# Fitting antibody loops to a helical face of PqqD

The target was coenzyme PQQ synthesis protein D (PqqD) from Pseudonocardiaceae. Its largely helical site mixed nonpolar side chains with polar and charged ones, which posed a familiar chemical problem: covering greasy surface without leaving the neighboring polar groups short of partners.

Target sequence: MTLRPRTQVSMTRAEDGMVVLDERTGRYWQLNSTAAYVLERLTAGDTADQIAERIAASAGVDVADVRSDVDVFVGHLRSADLIAG

Starting antibody Fv: VH: EVQLVESGGDLVKPGGSLKLSCAASRFWFFIYDMSWVRQTPDKRLEWVATIDHQGREKYYPDSVKGRFTISRDNAKNTLYLQMSSLRSEDTAMYYCARLSDGYLQYWGQGTSVTVSS VL: DVVMTQTPLSLPVSLGDQASISCRSSQSLLDSKGNNQLHWYLQKPGQSPKVLMYKASNRASGVSDRFSGSGSGTDFTLKISRVEAEDLGVYFCSQSVQYPFTFGAGTKLELK

Structure prediction before any mutation:
Amino acid sequence: MTLRPRTQVSMTRAEDGMVVLDERTGRYWQLNSTAAYVLERLTAGDTADQIAERIAASAGVDVADVRSDVDVFVGHLRSADLIAG
Amino acid sequence: EVQLVESGGDLVKPGGSLKLSCAASRFWFFIYDMSWVRQTPDKRLEWVATIDHQGREKYYPDSVKGRFTISRDNAKNTLYLQMSSLRSEDTAMYYCARLSDGYLQYWGQGTSVTVSS
Amino acid sequence: DVVMTQTPLSLPVSLGDQASISCRSSQSLLDSKGNNQLHWYLQKPGQSPKVLMYKASNRASGVSDRFSGSGSGTDFTLKISRVEAEDLGVYFCSQSVQYPFTFGAGTKLELK
Repeated sequence: MTLRPRTQVSMTRAEDGMVVLDERTGRYWQLNSTAAYVLERLTAGDTADQIAERIAASAGVDVADVRSDVDVFVGHLRSADLIAG
Repeated sequence: EVQLVESGGDLVKPGGSLKLSCAASRFWFFIYDMSWVRQTPDKRLEWVATIDHQGREKYYPDSVKGRFTISRDNAKNTLYLQMSSLRSEDTAMYYCARLSDGYLQYWGQGTSVTVSS
Repeated sequence: DVVMTQTPLSLPVSLGDQASISCRSSQSLLDSKGNNQLHWYLQKPGQSPKVLMYKASNRASGVSDRFSGSGSGTDFTLKISRVEAEDLGVYFCSQSVQYPFTFGAGTKLELK
């Protein structure tokens, strides 16, 4: 999947993550470093499978569990109207 | 695999207060809604509270509303239940659970709360 | 509040028997998307509850295909095709169609 932030969305790096802000509504998400990485790689065109494999290998965990978390995360971003794709 | 570990259960007198914690690990805590469920001595299960993944929306049954507050710290991967004005009816094993798509997919081992004179 | 009624409350079996547990709700559990928000949990002796079935008929990960769930609306059934020792414990149904989420009283599956 190739995801793009909506026009009204701003992303600001913070010390240990990222803040994603919908400038129209004032709603925001605080992302930890892993979630920020995932969002950046998805918007750069990496697939959810590729990202899950890298995280799972690095953390020594099951790729299917990481993929499930990635899918839930993307679902939340879509439901909040923060991304398109 | 997903891990949920509750703590803070104790023996307290009626009218007292207690704060339960649930440490979450091996999953992305900050993207999941979370619940507390208790099991009373007669082994019945009762839902106690739910908090959404952002900590903005909170839900309670009438039996605890106004006395219990669910909260979370996503930076610490920790869920909390602040209990006040405790009654003998609040005596139970308290479980932390991860809510997925309407059902409680993972449960901790529980922490025991006893409210007695 | 949605009342959940389980029958039987105690179900004595021999290993290898087929077992059937009923759960009835005071209101329809069908949500606006067509899903029955009815879930089954198993609590084995000395353990926490664990999800067994979700949305009436879907087995949770790692659950044997000996378990099947059926029903819609207000009337639901959990079946075990051949009871094994690992299946013993208390089975709870639960609804999440509306707050407050509610549970049945449980069915204890135990050896004769």

Residues were numbered sequentially along each chain, not by an antibody scheme. All structures and outcomes were computed, and none was confirmed by experiment. Each round made one or more swaps in the template, meaning the best design up to that point.

## CDR-H1 and CDR-H2 side by side

Round 1 made heavy-chain I31V, and in terms of predicted binding the variant was superior to the starting design, which could not be placed reliably on the target. The new valine rested against target V72 and F73, and its backbone hydrogen-bonded to target H76. Valine is one carbon smaller than isoleucine, so the gain may have reflected limited room against this helix. The variant became the template.

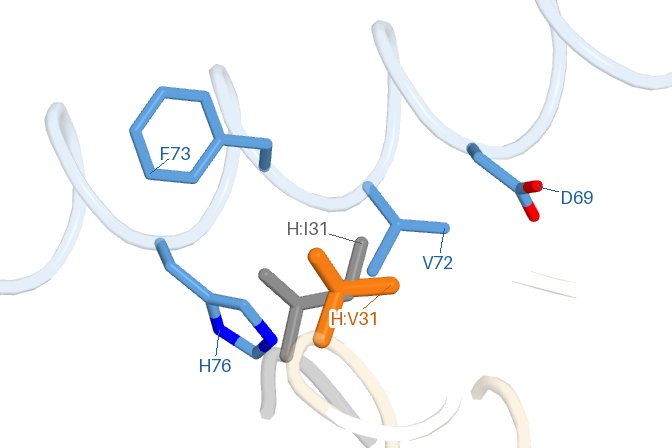
Heavy-chain I31V beside target D69, V72, F73 and H76, with the old side chain in gray, the new one in orange and target residues in blue. These views use one predicted model apiece and draw its polar contacts as dashes; some don't hold up in repeat predictions, and the text doesn't count them.

In round 2, heavy-chain Y32L with R56S was predicted to leave the binder far less able to bind, and both swaps were dropped. In the template, Y32 had hydrogen-bonded to target D69 and leaned on V72, while R56 had bonded to the backbone of target Y28. The variant had no dependable binding mode. Leucine lacks a hydroxyl and serine lacks arginine's reach, so either could have been responsible.

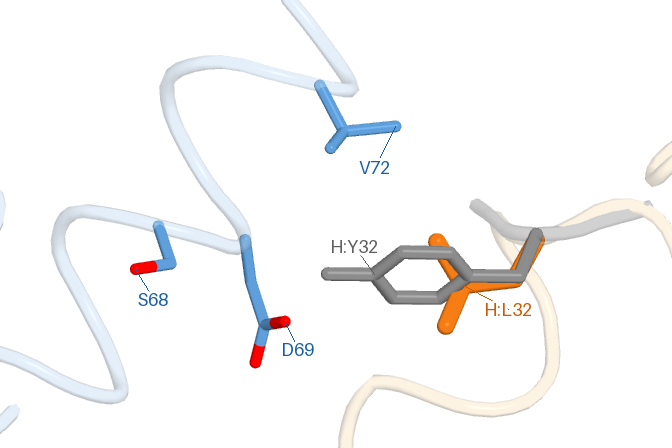
Heavy-chain Y32L, laid onto the earlier design's pose, with target S68, D69 and V72.

Round 3 flagged heavy-chain H53P as far looser than the template in the prediction. The histidine had lain against target H76, whereas the proline variant found no convincing placement. Proline may have both removed that contact and distorted CDR-H2.

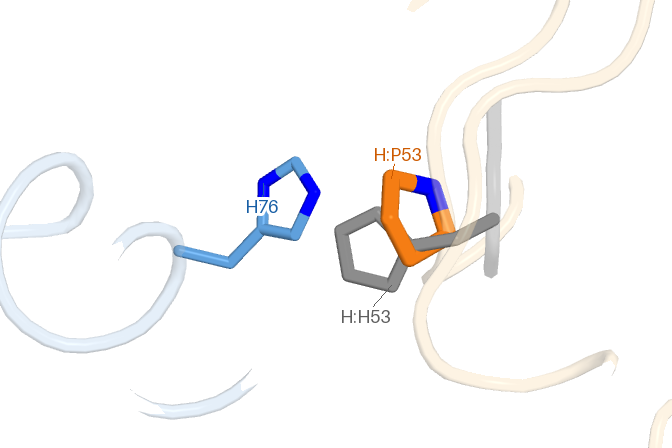
Heavy-chain H53P beside target H76.

## The nonpolar patch between the helices

In round 4, heavy-chain W28F with E57D made predicted binding much stronger. Phenylalanine kept tryptophan's contacts with target T34, V38, I55, D69 and V70, retained the backbone hydrogen bond to D69, and also reached target V66. Heavy-chain framework residue N74 gained a backbone hydrogen bond to target N32. Neither acid at position 57 held a lasting contact, so a better fit of the smaller ring was the likelier cause, although it was not isolated. Both swaps entered the template.

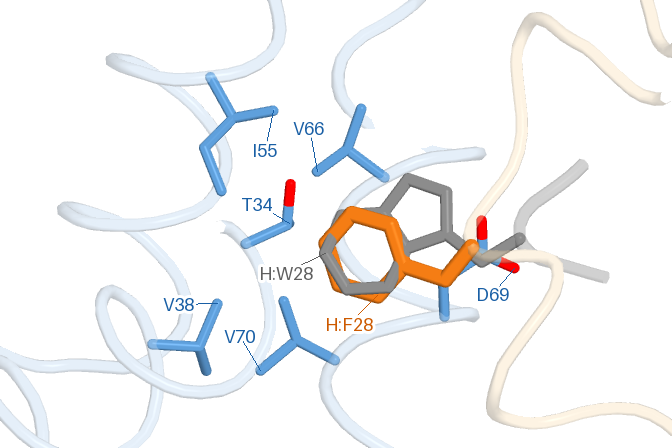
Heavy-chain W28F among target T34, V38, I55, V66, D69 and V70.

After round 5's heavy-chain F30T and R56K, computed affinity was sharply reduced. F30 had covered target N32, T34, A35 and F73, but threonine reached only N32, and the heavy-chain N74 hydrogen bond disappeared. At position 56, arginine and lysine both sat near the like charge of target R27. The lost ring therefore seemed the more plausible cause, and the template stood.

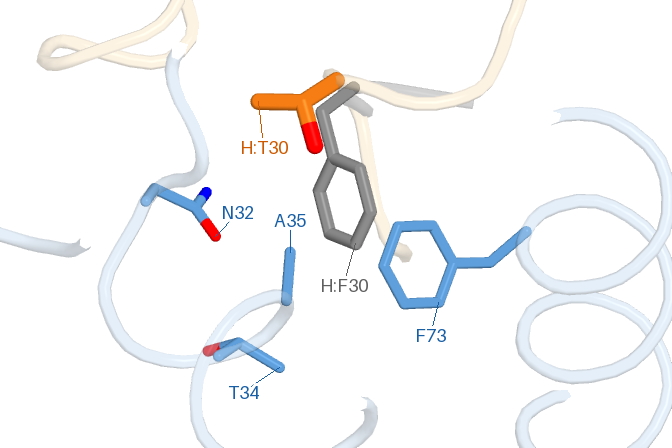
Heavy-chain F30T with target N32, T34, A35 and F73.

Round 6 made heavy-chain F27R, which in terms of modelled binding was far inferior to the template. Phenylalanine had only grazed target D69, and arginine instead lay against target T34. Heavy-chain R26 gained a salt bridge to target D69, while heavy-chain F28 lost its backbone bond to that residue. The loop had apparently rearranged at a cost that the salt bridge did not repay.

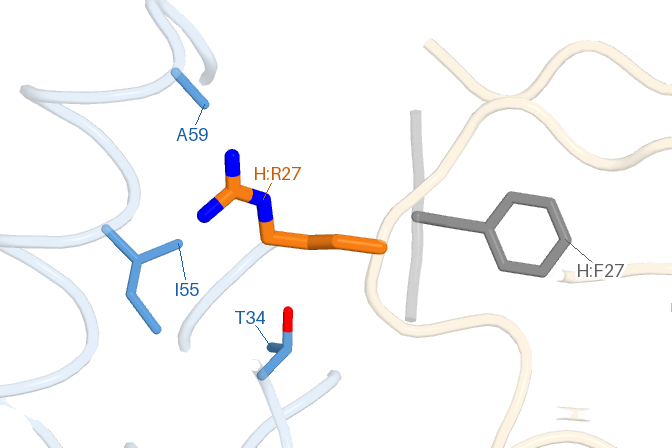
Heavy-chain F27R, with the old binder laid onto the new pose, near target T34, I55 and A59.

## CDR-H3 and the middle of CDR-H1

The heavy-chain G102K variant of round 7 was expected to be about as able to bind as the template, and was not kept. Neither residue engaged the target consistently, which suggested that the added charge had no partner there.

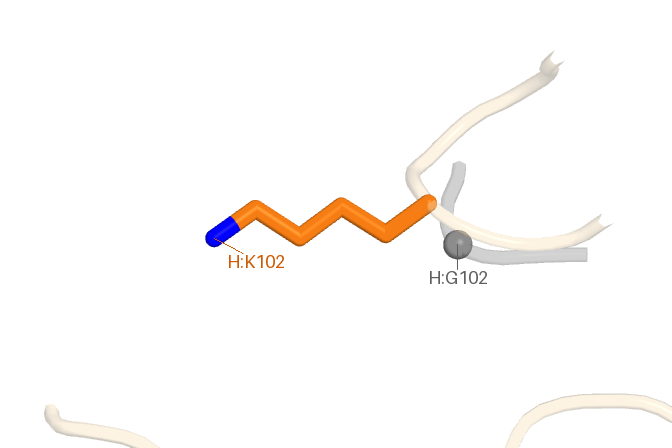
Heavy-chain G102K, with no target residue close enough to be drawn.

Round 8 flagged heavy-chain F30L as a much looser predicted binder. Leucine touched target L31 and A35 but gave up N32, T34 and F73. Heavy-chain F28 also lost contact with target I55, and heavy-chain N74 lost its bond to target N32. This lone swap implied that nonpolar character was not enough at position 30, where phenylalanine's broad, flat ring may have helped seat the whole loop.

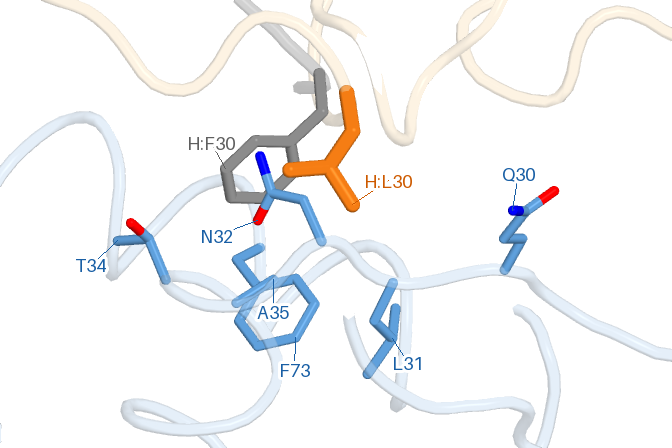
Heavy-chain F30L with target Q30, L31, N32, T34, A35 and F73.

In round 9, heavy-chain D101S with Y103H made computed binding stronger, and both swaps joined the template. Neither position had a persistent target contact before or after, so the contacts did not explain the gain.

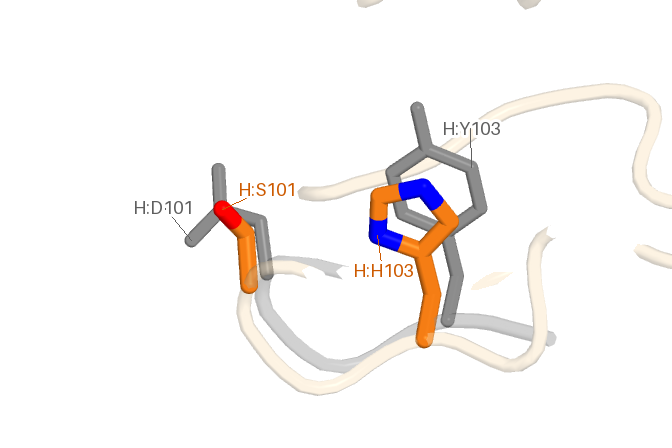
Heavy-chain D101S and Y103H, with no target residue near enough to appear.

## Along the target helix from D69 to H76

After round 10's heavy-chain V31Y and R56L, predicted affinity was greatly reduced. V31 had nestled against target V72, F73 and H76, and R56 had bonded to the backbone of target Y28. No credible complex emerged for the variant. Tyrosine may have crowded the helix, and leucine's side chain could not donate a hydrogen bond, but the two effects were not separated.

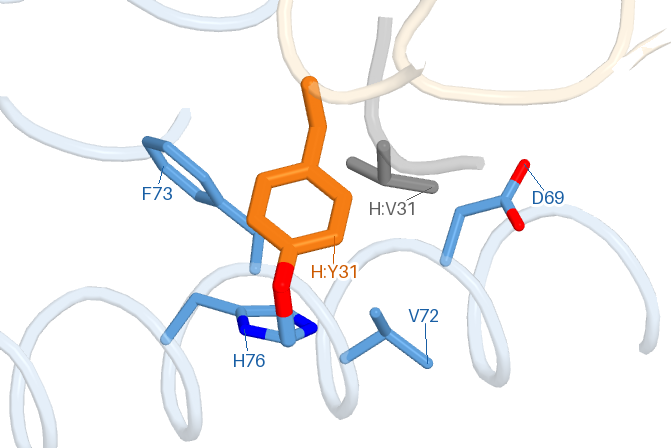
Heavy-chain V31Y with target D69, V72, F73 and H76.

Round 11 combined heavy-chain V31I and H53I, and for expected binding the result was far inferior to the template. Both original residues had touched target H76, and with them replaced the binder's position became uncertain. The return to isoleucine at 31 agreed with round 1, though H53I may also have contributed.

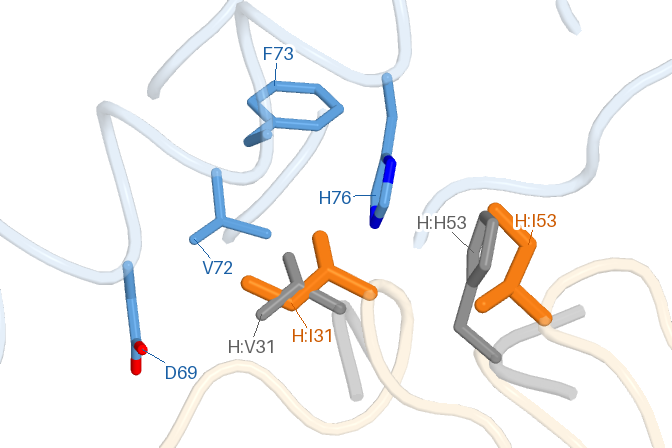
Heavy-chain V31I and H53I near target D69, V72, F73 and H76.

In round 12, heavy-chain R26H with F28I was predicted to leave the binder much less able to bind. R26 had hydrogen-bonded to the backbone of target G60 and rested on V61, while F28 had occupied the nonpolar patch. The variant could not be placed with confidence. Histidine's shorter reach and isoleucine's smaller, branched shape were both plausible causes.

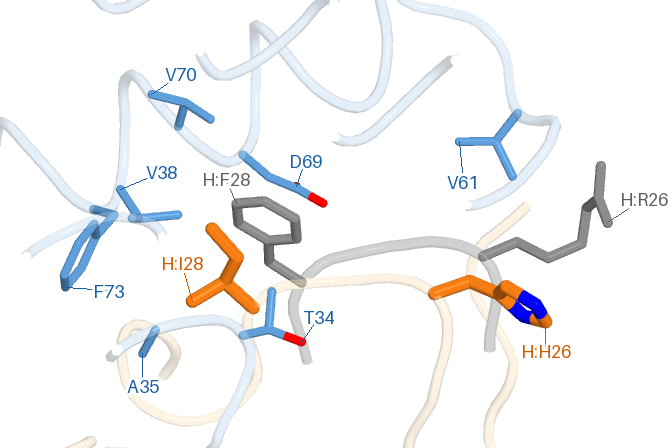
Heavy-chain F28I and R26H with target T34, A35, V38, V61, D69, V70 and F73.

Round 13 flagged heavy-chain F28W with F30H as far looser in the prediction. The two phenylalanines had together spanned the target from N32 and F73 to I55 and V66, and no reliable arrangement survived their replacement. Tryptophan at 28 had allowed a defined complex earlier, which cast some suspicion on the more polar ring at 30 without isolating it.

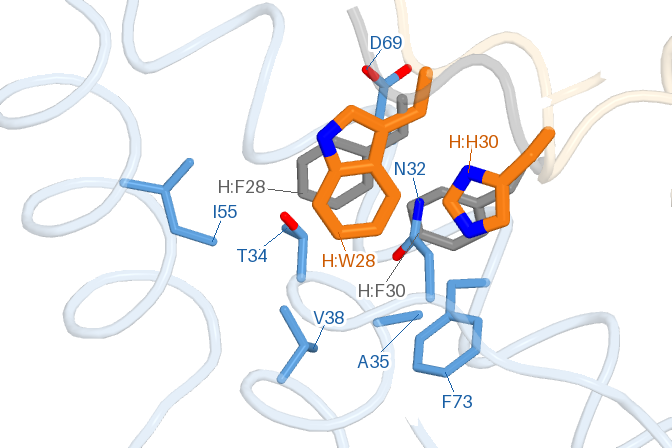
Heavy-chain F28W and F30H with target N32, T34, A35, V38, I55, D69 and F73.

In round 14, heavy-chain H53E with H103Y made modelled binding weaker. Glutamate still lay against target H76, but heavy-chain V31 no longer packed against that residue. Position 103 had no regular target contact in either form. A poorer fit around target H76 was one reading, although undoing part of round 9 could also have mattered.

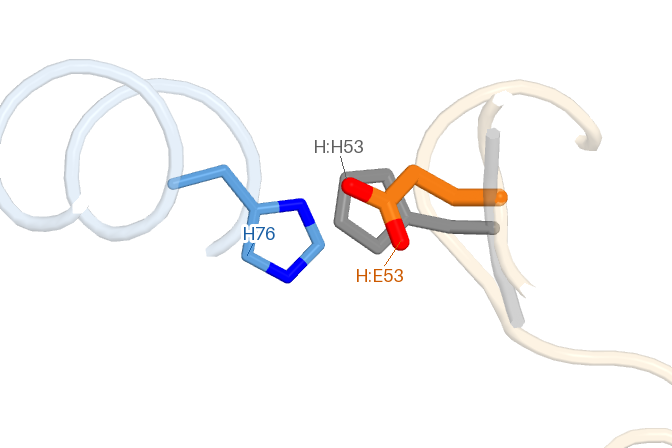
Heavy-chain H53E beside target H76.

## The CDR-H1 core and its neighbors

After round 15's heavy-chain F28Y and V31Y, expected affinity was steeply reduced. The template's contacts, around target V38 and I55 for F28 and target V72 and F73 for V31, gave way to an ill-defined complex. A hydroxyl in nonpolar surroundings at 28, or excess bulk at 31, could have accounted for this.

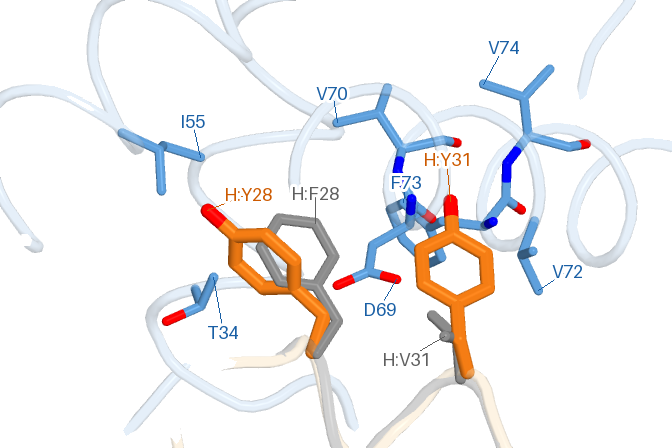
Heavy-chain F28Y and V31Y, laid onto the earlier design's pose, with target residues including T34, I55, D69, V72 and F73.

Round 16 paired heavy-chain F30Y with H53N, and in terms of computed binding the variant was far inferior. F30 had sat against target N32, T34, A35 and F73, and H53 against target H76, but the variant yielded no trustworthy geometry. There may have been no room for the added hydroxyl, or asparagine may have offered too little surface.

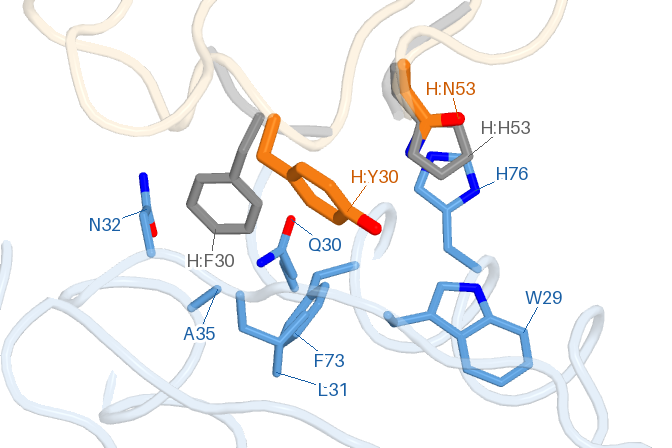
Heavy-chain F30Y and H53N, laid onto the earlier design's pose, with target residues including W29, N32, A35, F73 and H76.

In round 17, heavy-chain F28I with V31I was predicted to leave the binder far less able to bind. F28 and V31 had each combined side-chain packing with a backbone hydrogen bond, to target D69 and H76 respectively. The variant had no clear placement, perhaps because isoleucine filled too little space at 28 and too much at 31.

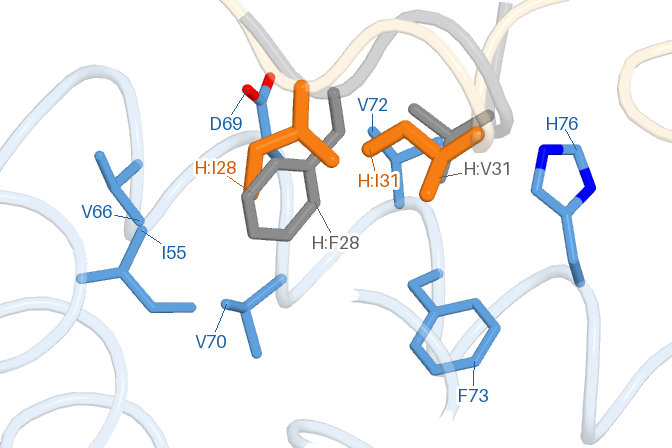
Heavy-chain F28I and V31I with target I55, V66, D69, V70, V72, F73 and H76.

## The whole interface

The best design was the round 9 template, carrying heavy-chain W28F, I31V, E57D, D101S and Y103H. It was predicted to bind far better than the start, with moderate confidence in the modelled interface. The light-chain sequence was unchanged and supplied none of the final contacts.

Final design: VH: EVQLVESGGDLVKPGGSLKLSCAASRFFFFVYDMSWVRQTPDKRLEWVATIDHQGRDKYYPDSVKGRFTISRDNAKNTLYLQMSSLRSEDTAMYYCARLSSGHLQYWGQGTSVTVSS VL: DVVMTQTPLSLPVSLGDQASISCRSSQSLLDSKGNNQLHWYLQKPGQSPKVLMYKASNRASGVSDRFSGSGSGTDFTLKISRVEAEDLGVYFCSQSVQYPFTFGAGTKLELK

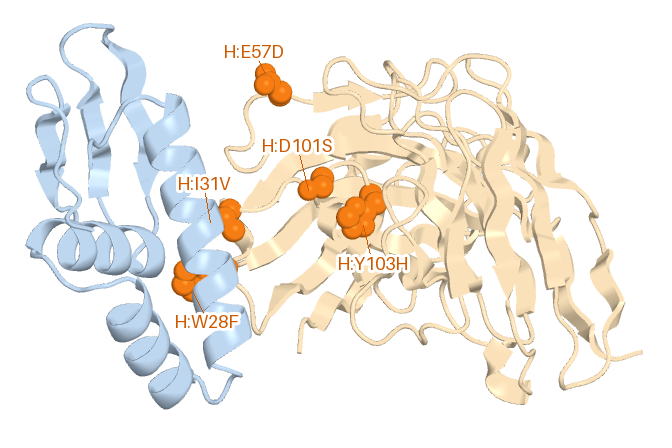
The final complex, with the target in pale blue, the binder in pale orange and side chains that differ from the start as orange spheres.

The predictions favored an interface carried by heavy-chain CDR-H1: phenylalanine at 28 between the target's helices, phenylalanine at 30 against target A35 and F73, and a compact valine at 31. Backbone hydrogen bonds to target D69 and H76 accompanied this packing. Around that core, the favored design kept heavy-chain H53 against target H76 and heavy-chain Q54 against target W29, with hydrogen bonds from heavy-chain R26, Y32, R56 and N74. Of these outer residues, only H53 was swapped alone.

The predictions most directly disfavored arginine at heavy-chain 27, leucine at 30, isoleucine at 31 and proline at 53. Paired swaps also argued, less decisively, against polar or differently sized replacements for heavy-chain F28 and F30, and against tyrosine at 31.